Fitting a nanobody to a WGR domain protein

An exposed strand edge offers backbone hydrogen bonds, but when greasy and charged side chains surround it, a binder must bury the former without stranding the latter away from water. That is the problem posed by this site on a WGR domain-containing protein from Marispirochaeta, whose sequence here may cover just one domain. All structures and binding outcomes below are computed, not measured.

Target: MIITFFKEDAKGSFWYYSVHDRQGNLFTEYALTVVWGREPNAGREKVYLYESAREMDRALRSILRKKVSQGYKVLYRFARNKRYIALLQEFDFHAV

Starting nanobody: QVQLVESGGGSVQAGGSLRLSCAASGSISSVFRLAWFRQAPGKGREGVAVISSSGRYADAVKGRFTISQDNAKNTLYLQMNSLKPEDTAMYYCAALSRSYETRRYREEDAVAYWGQGTQVTVSS

In silico complex, binder last:
Amino acid sequence: MIITFFKEDAKGSFWYYSVHDRQGNLFTEYALTVVWGREPNAGREKVYLYESAREMDRALRSILRKKVSQGYKVLYRFARNKRYIALLQEFDFHAV
Amino acid sequence: QVQLVESGGGSVQAGGSLRLSCAASGSISSVFRLAWFRQAPGKGREGVAVISSSGRYADAVKGRFTISQDNAKNTLYLQMNSLKPEDTAMYYCAALSRSYETRRYREEDAVAYWGQGTQVTVSS
Repeated sequence: MIITFFKEDAKGSFWYYSVHDRQGNLFTEYALTVVWGREPNAGREKVYLYESAREMDRALRSILRKKVSQGYKVLYRFARNKRYIALLQEFDFHAV
Repeated sequence: QVQLVESGGGSVQAGGSLRLSCAASGSISSVFRLAWFRQAPGKGREGVAVISSSGRYADAVKGRFTISQDNAKNTLYLQMNSLKPEDTAMYYCAALSRSYETRRYREEDAVAYWGQGTQVTVSS
């Protein structure tokens, strides 16, 4: 799963914020990576580690809800996993 | 306020076994996931094993090392079998953060607290 948000600031500059689970790690199969900065999929990175799919999905919902409330628009998204597809359908992207 | 104390290190011949222990303060073992790291001479610290429902291991130690935890004693274990000279390192108990910033995607960036380490030396 990956979803990339963007927002234009008052100076006409763009800010990008991506969330994905594509980064492998030793510690858990349940991890989210966020990447944010001035370019898509580039900039600062933070990794969040979870103990279960339920904890990870709760955290993902919280991130998505916050980005929508902050006025971010979706640049692109990709999910094949049915759980992620259903989770993303809970949100009305592009309408806010 | 956070304490991790390793023990059980020593010298052993190749093919031998050692069992490492890490005593954690009660607050650490209930809040943080615990892991073993190691550092060979002249190298960076690398992840070895992480406590989880099925255990997670670095490829170099799969099938030879077993991580376990005794919650009643707040103790983490690493059973090391079929030891090789390449396993010679300082072994560290580590408490993992739930989140961390990274610049180079180093596994050690996930660590909130380190133990002092216990030396393991494997001779041929």

Numbering is sequential along each chain, with no antibody scheme. Initially, the binder's CDR3 loop pairs with the target strand from Glu45 to Leu49, while other binder side chains gather around target Leu26 and Phe27. Each design is compared with the parent sequence, meaning the best so far.

1. Is predicted binding better or worse with L96M and T102H? Leu96 rests on target Phe27, and Thr102 pairs its backbone with target Glu45. Worse. No reliable pose emerges. Losing two branched side chains may loosen CDR3, though neither mutation is tested alone.

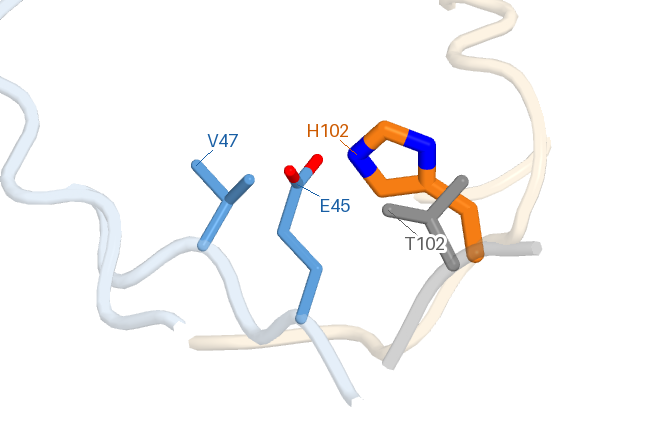
T102H near target Glu45 and Val47, with the old side chain gray, the new one orange and target residues blue. Only one of the repeated predictions is pictured each time, with dashes for its possible hydrogen bonds; only those that persist from model to model count as bonds in the text.

2. True or false: R33K with S97N strengthens predicted binding? Arg33, in CDR1, lies against target Glu51, and Ser97 grazes target Leu49. False; it is essentially unchanged, and the parent sequence stays. Lys33 forms a salt bridge with Glu51, while Asn97 remains peripheral. The charge pair may only repay the cost of shedding water.

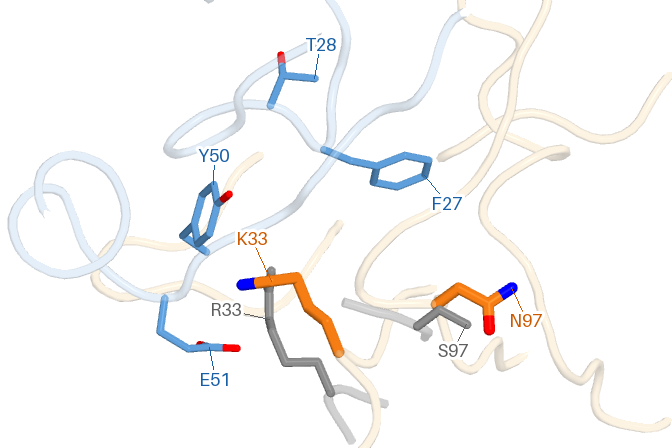
R33K and S97N with target Phe27, Thr28, Tyr50 and Glu51.

3. Would a design with S99R and Y100N be expected to beat the parent sequence? Ser99 touches target Tyr48; Tyr100 pairs its backbone with target Val47 and covers Val47 and Leu49. Probably not; it would fall short. The pose becomes uncertain. Small, polar asparagine is plausibly a poor cover for those greasy residues, though Arg99 may contribute.

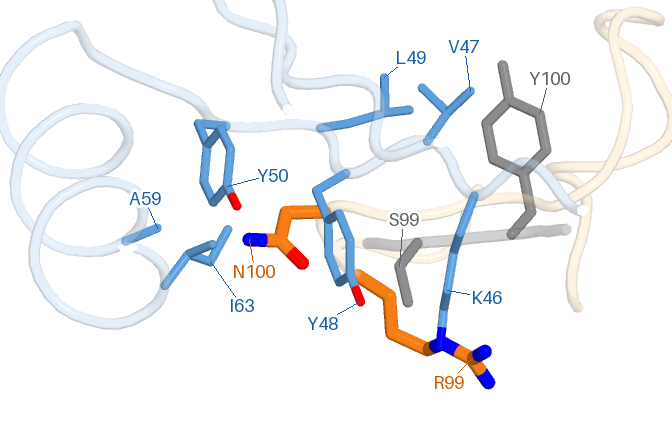
Y100N and S99R overlaid on the parent's pose, beside target Val47, Tyr48 and Leu49.

4. Do R98L and Y100M make the modelled association less stable? Arg98 pairs its backbone with target Leu49, beside Tyr100's hold on Val47 and Leu49. Yes, it becomes less stable. No dependable pose is found, suggesting that greasiness alone cannot replace these side chains.

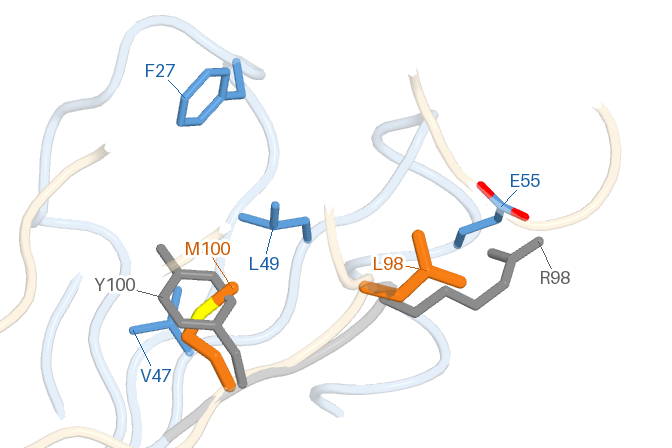
Y100M and R98L near target Val47 and Leu49.

5. Do V50A and E107R make the binder stickier in the model? Val50, in CDR2, contacts target Leu26 and Phe27, and Glu107 also leans on Phe27. No, less sticky. The placement is unclear, but trimming valine and reversing a charge could each disturb the pocket around Phe27.

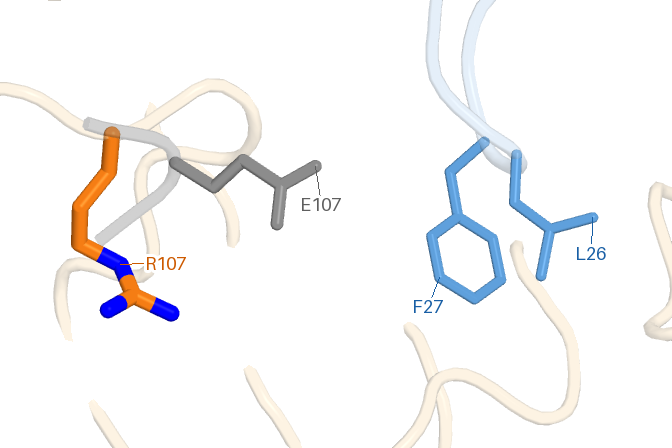
E107R beside target Leu26 and Phe27.

6. What verdict describes the predicted effect of R33M with Y57P? Arg33 meets target Glu51, and Tyr57, in CDR2, skims target Leu26. Improvement. Met33 reaches target Leu49, Tyr50 and Glu51, while Pro57 makes no lasting contact. Binder Ser53 and Ser54 gain hydrogen bonds to target Glu51 and Glu29, respectively. Flexible, uncharged methionine may suit this partly greasy patch, although proline could also reshape CDR2. This design becomes the parent sequence.

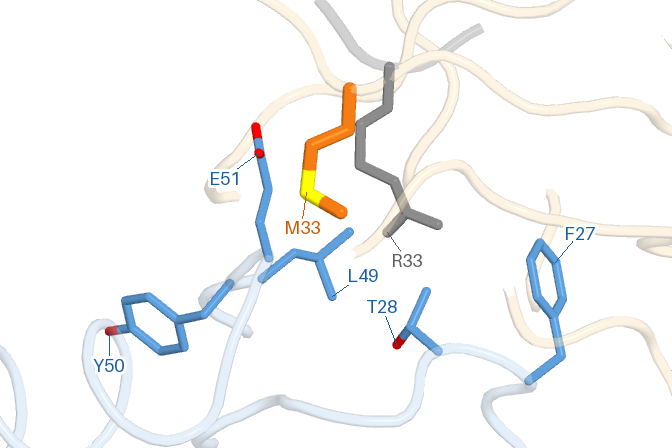
R33M with target Leu49, Tyr50 and Glu51.

7. Is binding predicted to be better or worse with Y100R and R106E? Tyr100 covers target Val47 and Leu49; Arg106 has no steady partner. Worse. Arg100 keeps the backbone hydrogen bond but loses the packing, and Glu106 stays unengaged. The missing ring is the likelier cause.

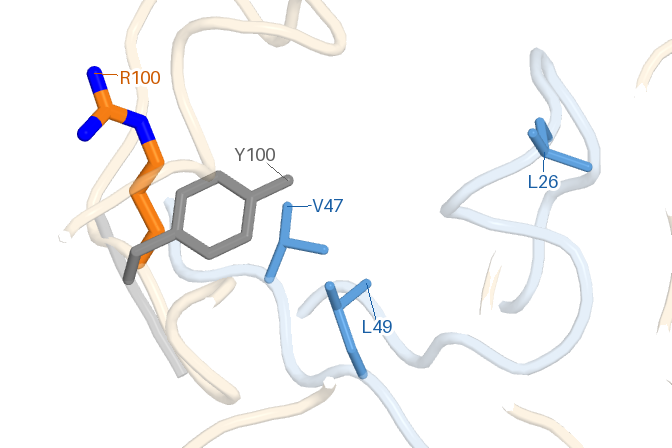
Y100R near target Leu26, Val47 and Leu49.

8. True or false: M33L, S99Q and Y100M together strengthen modelled binding? Met33 spans target Leu49 to Glu51, Ser99 touches target Tyr48, and Tyr100 covers target Val47 and Leu49. False; binding weakens. Gln99 retains its contact, but Leu33 loses Tyr50 and Met100 keeps only its backbone bond. Thinner nonpolar coverage probably explains the drop.

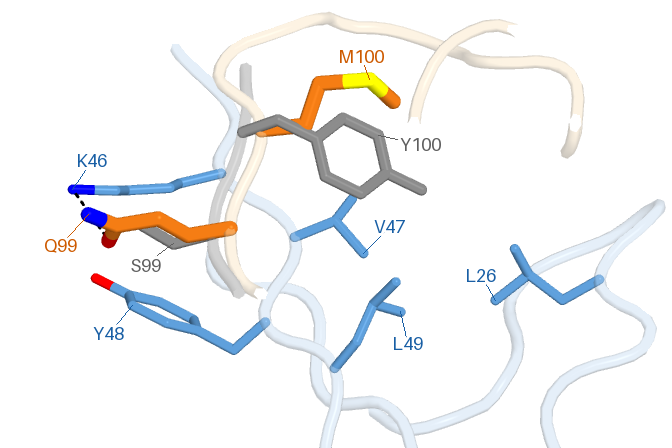
Y100M and S99Q along target Lys46 to Leu49.

9. Would M33R with R106V be expected to outdo the parent sequence? Met33 lies across target Leu49, Tyr50 and Glu51, while Arg106 makes no regular contact. Probably not; it would fall far short. No credible pose remains. Arginine may fit this arrangement poorly, or valine may alter CDR3; the contacts cannot settle which.

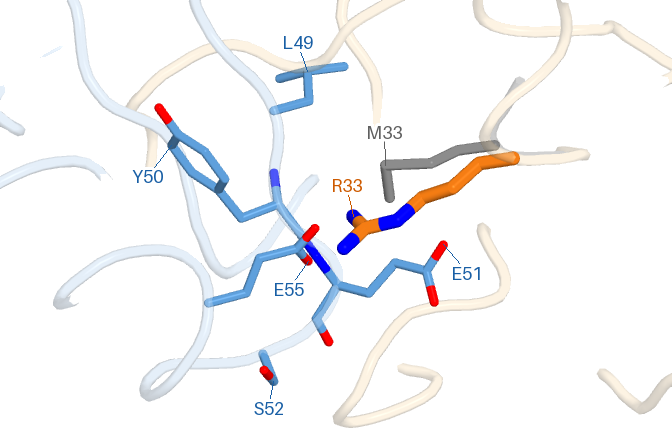
M33R overlaid on the parent's pose, near target Leu49, Tyr50 and Glu51.

10. Do M33L, R98M and E107S destabilize the predicted complex? Met33 covers target Leu49 to Glu51, and Glu107 touches target Phe27. Arg98 pairs with target Leu49 and, in this parent, forms a salt bridge with Glu51. Yes, greatly. The pose is unresolved. Leu33 allows a pose in design 8, so suspicion falls more on the two lost CDR3 charges.

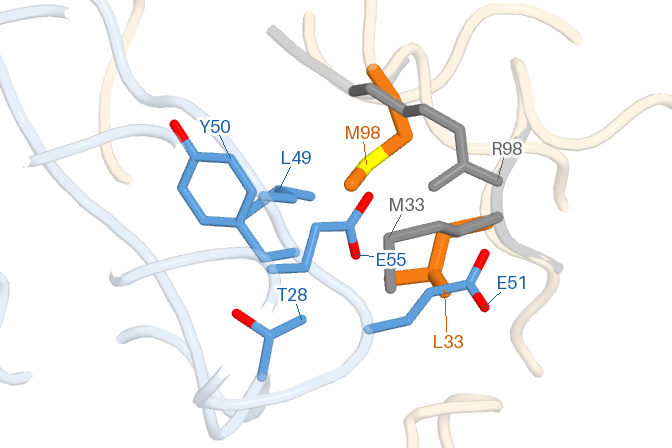
R98M and M33L overlaid on the parent's pose, near target Leu49, Glu51 and Glu55.

11. Do I28L and P57Y make the binder stickier in the model? Neither Ile28, in CDR1, nor Pro57 touches the target consistently. Yes, much stickier. Leu28 makes no steady contact and the restored Tyr57 only brushes target Leu26, but the pose shifts. Binder Phe32 settles onto target Thr28, Leu49 and Tyr50, while Met33 keeps only Glu51. The benefit seems indirect, perhaps through loop shape. Both mutations enter the parent sequence.

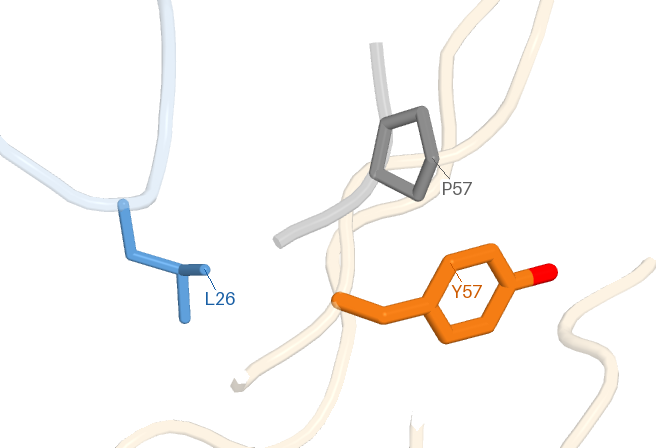
P57Y beside target Leu26.

12. What is the predicted consequence of F32W and M33Y? Phe32 sits against target Thr28, Leu49, Tyr50 and Glu51, and Met33 against Glu51. Decline. Both new residues hydrogen-bond to Glu51, but Trp32 loses Tyr50. The added bulk may spoil a fit that these bonds cannot restore.

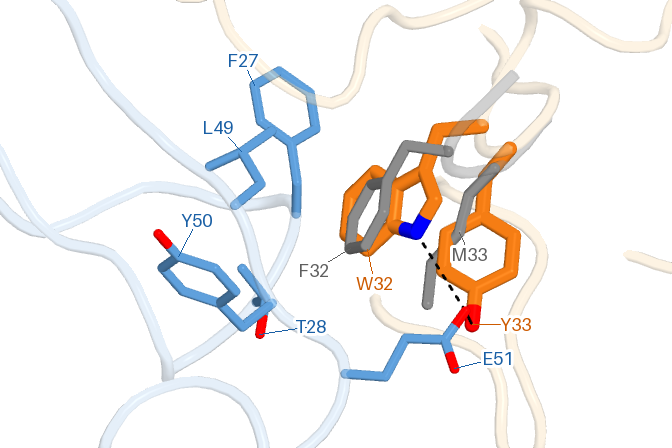
F32W and M33Y with target Thr28, Leu49, Tyr50 and Glu51.

13. Is computed binding better or worse with F32K and R98V? Phe32 covers the patch around target Leu49 and Tyr50, and Arg98 pairs its backbone with Leu49. Far worse. No trustworthy pose appears. Lysine probably suits this largely nonpolar patch poorly, and replacing Arg98 again accompanies a lost pose.

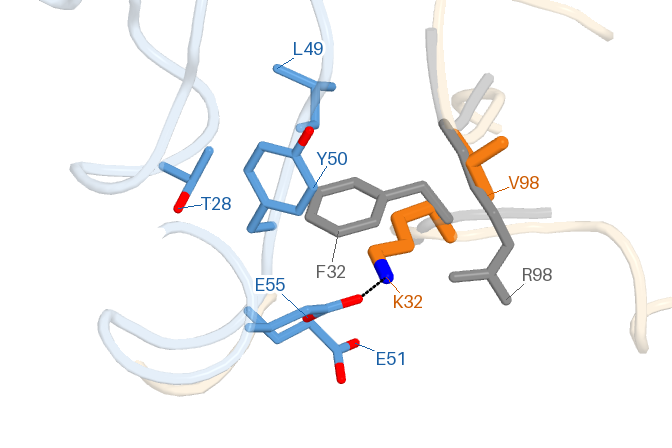
F32K and R98V near target Thr28, Leu49, Tyr50 and Glu51.

14. True or false: M33R with Y105N strengthens predicted binding? Met33 touches target Glu51; Tyr105 contacts target Gln23, Thr33, Glu45 and Val47, hydrogen-bonding to Glu45. False; it is about the same, so neither mutation is kept. Arg33 has only glancing contacts, while Asn105 hydrogen-bonds to target Asn25 and the Gln23 backbone. New polar bonds may offset lost packing, and Arg33 appears tolerable in this setting.

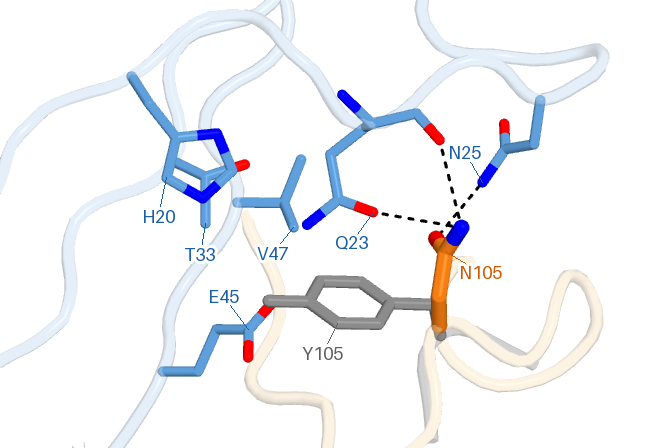
Y105N among target Gln23, Asn25, Thr33, Glu45 and Val47.

15. Would M33H with S97F be expected to beat the parent sequence? Met33 rests on target Glu51, and Ser97 is just within reach of target Leu49. Probably not; it would trail badly. Both new rings hardly meet the target. Binder Phe32 loses target Thr28 and binder Arg56 loses target Phe27, so the rings may be displacing their neighbors.

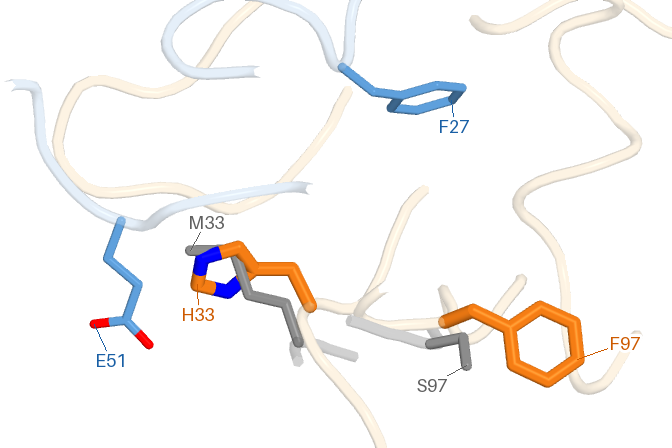
M33H and S97F with target Phe27 and Glu51.

16. Do Y100S and Y105K make the modelled association less stable? Tyr100 covers target Val47 and Leu49, while Tyr105 contacts target Gln23, Thr33, Glu45 and Val47. Yes, far less stable. The binder finds no clear placement. Design 14 tolerates losing Tyr105, which points toward Ser100, though lysine may add its own penalty.

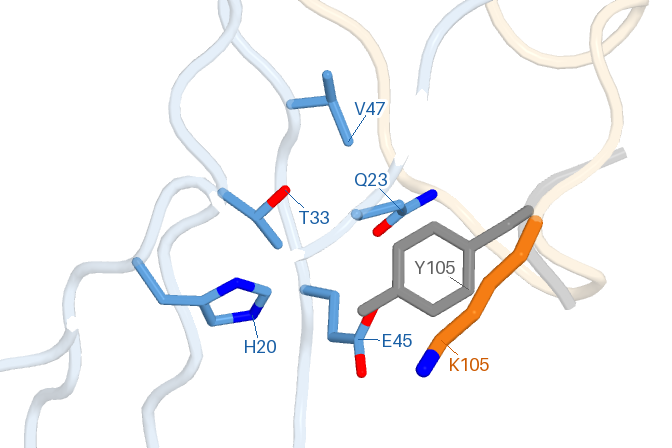
Y105K near target Gln23, Thr33, Glu45 and Val47.

17. Are R56M and E101P predicted to make the binder stickier? Arg56, in CDR2, hydrogen-bonds to the target backbone from Asn25 to Phe27; Glu101 forms a salt bridge with target Arg44 and touches Lys46. No, less sticky. Met56 lies against Leu26 and Phe27 without those hydrogen bonds, and Pro101 only skims target Glu45 and Lys46. Both losses plausibly matter.

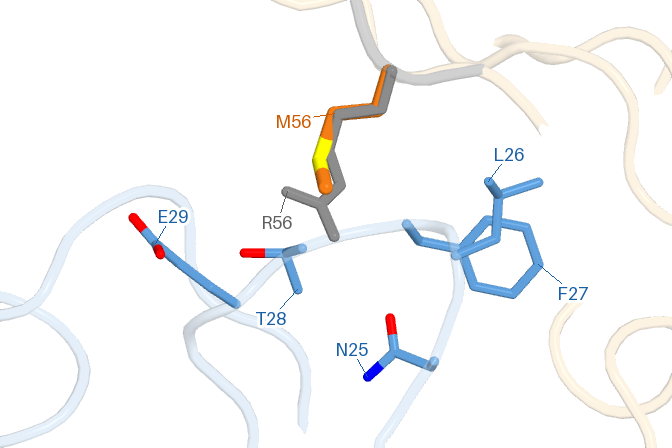
R56M beside the target loop from Asn25 to Glu29.

18. What verdict sums up the predicted effect of Y100F, E101Y and R104G? Tyr100 covers target Val47 and Leu49, Glu101 meets target Arg44 and Lys46, and Arg104 has no steady partner. Improvement. Phe100 preserves the packing and backbone bond, so the hydroxyl seems dispensable. Tyr101 trades the salt bridge for packing against target Trp36 and Lys46, and Gly104's backbone hydrogen-bonds to target Glu45. Extra aromatic contact and glycine's flexibility may both help. All three mutations are kept.

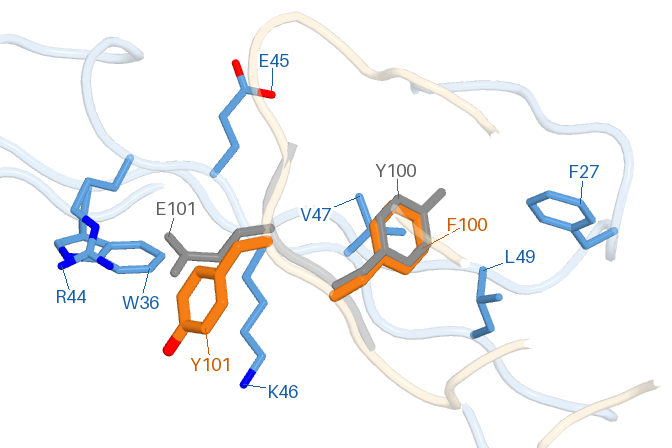
Y100F and E101Y with target Trp36, Arg44, Lys46, Val47 and Leu49.

Design 18 is the best overall, with a confidently modelled interface and far better predicted binding than the start. It carries I28L, R33M, Y100F, E101Y and R104G.

Final nanobody: QVQLVESGGGSVQAGGSLRLSCAASGSLSSVFMLAWFRQAPGKGREGVAVISSSGRYADAVKGRFTISQDNAKNTLYLQMNSLKPEDTAMYYCAALSRSFYTRGYREEDAVAYWGQGTQVTVSS

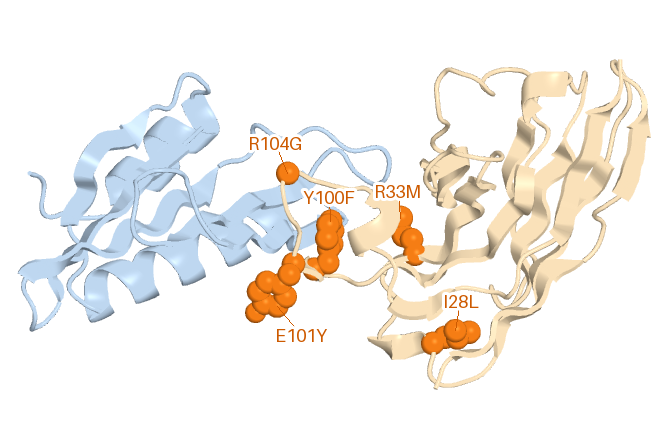
The final complex, with the target pale blue, the binder pale orange and side chains that differ from the start as orange spheres.

What does this target want? The predictions favor backbone pairing from binder positions 98, 100 and 102 to target Leu49, Val47 and Glu45, with aromatic cover alongside: Phe32 over target Leu49 and Tyr50, tyrosine or phenylalanine at 100 over Val47 and Leu49, and Tyr101 against target Trp36. They also favor keeping Arg98, keeping Arg56 to bond with the target loop's backbone, and surrounding target Phe27 with binder Phe37, Val50, Leu96 and Glu107. Methionine serves at 33, though not uniquely, and Leu28 with Tyr57 may support the pose indirectly.

The predictions disfavor non-aromatic residues at 100, nonpolar replacements at 98, lysine or tryptophan at 32, and rings at 33. New bonds to target Glu51 do not guarantee a predicted gain. Because every design combines mutations, each single-position preference remains an inference.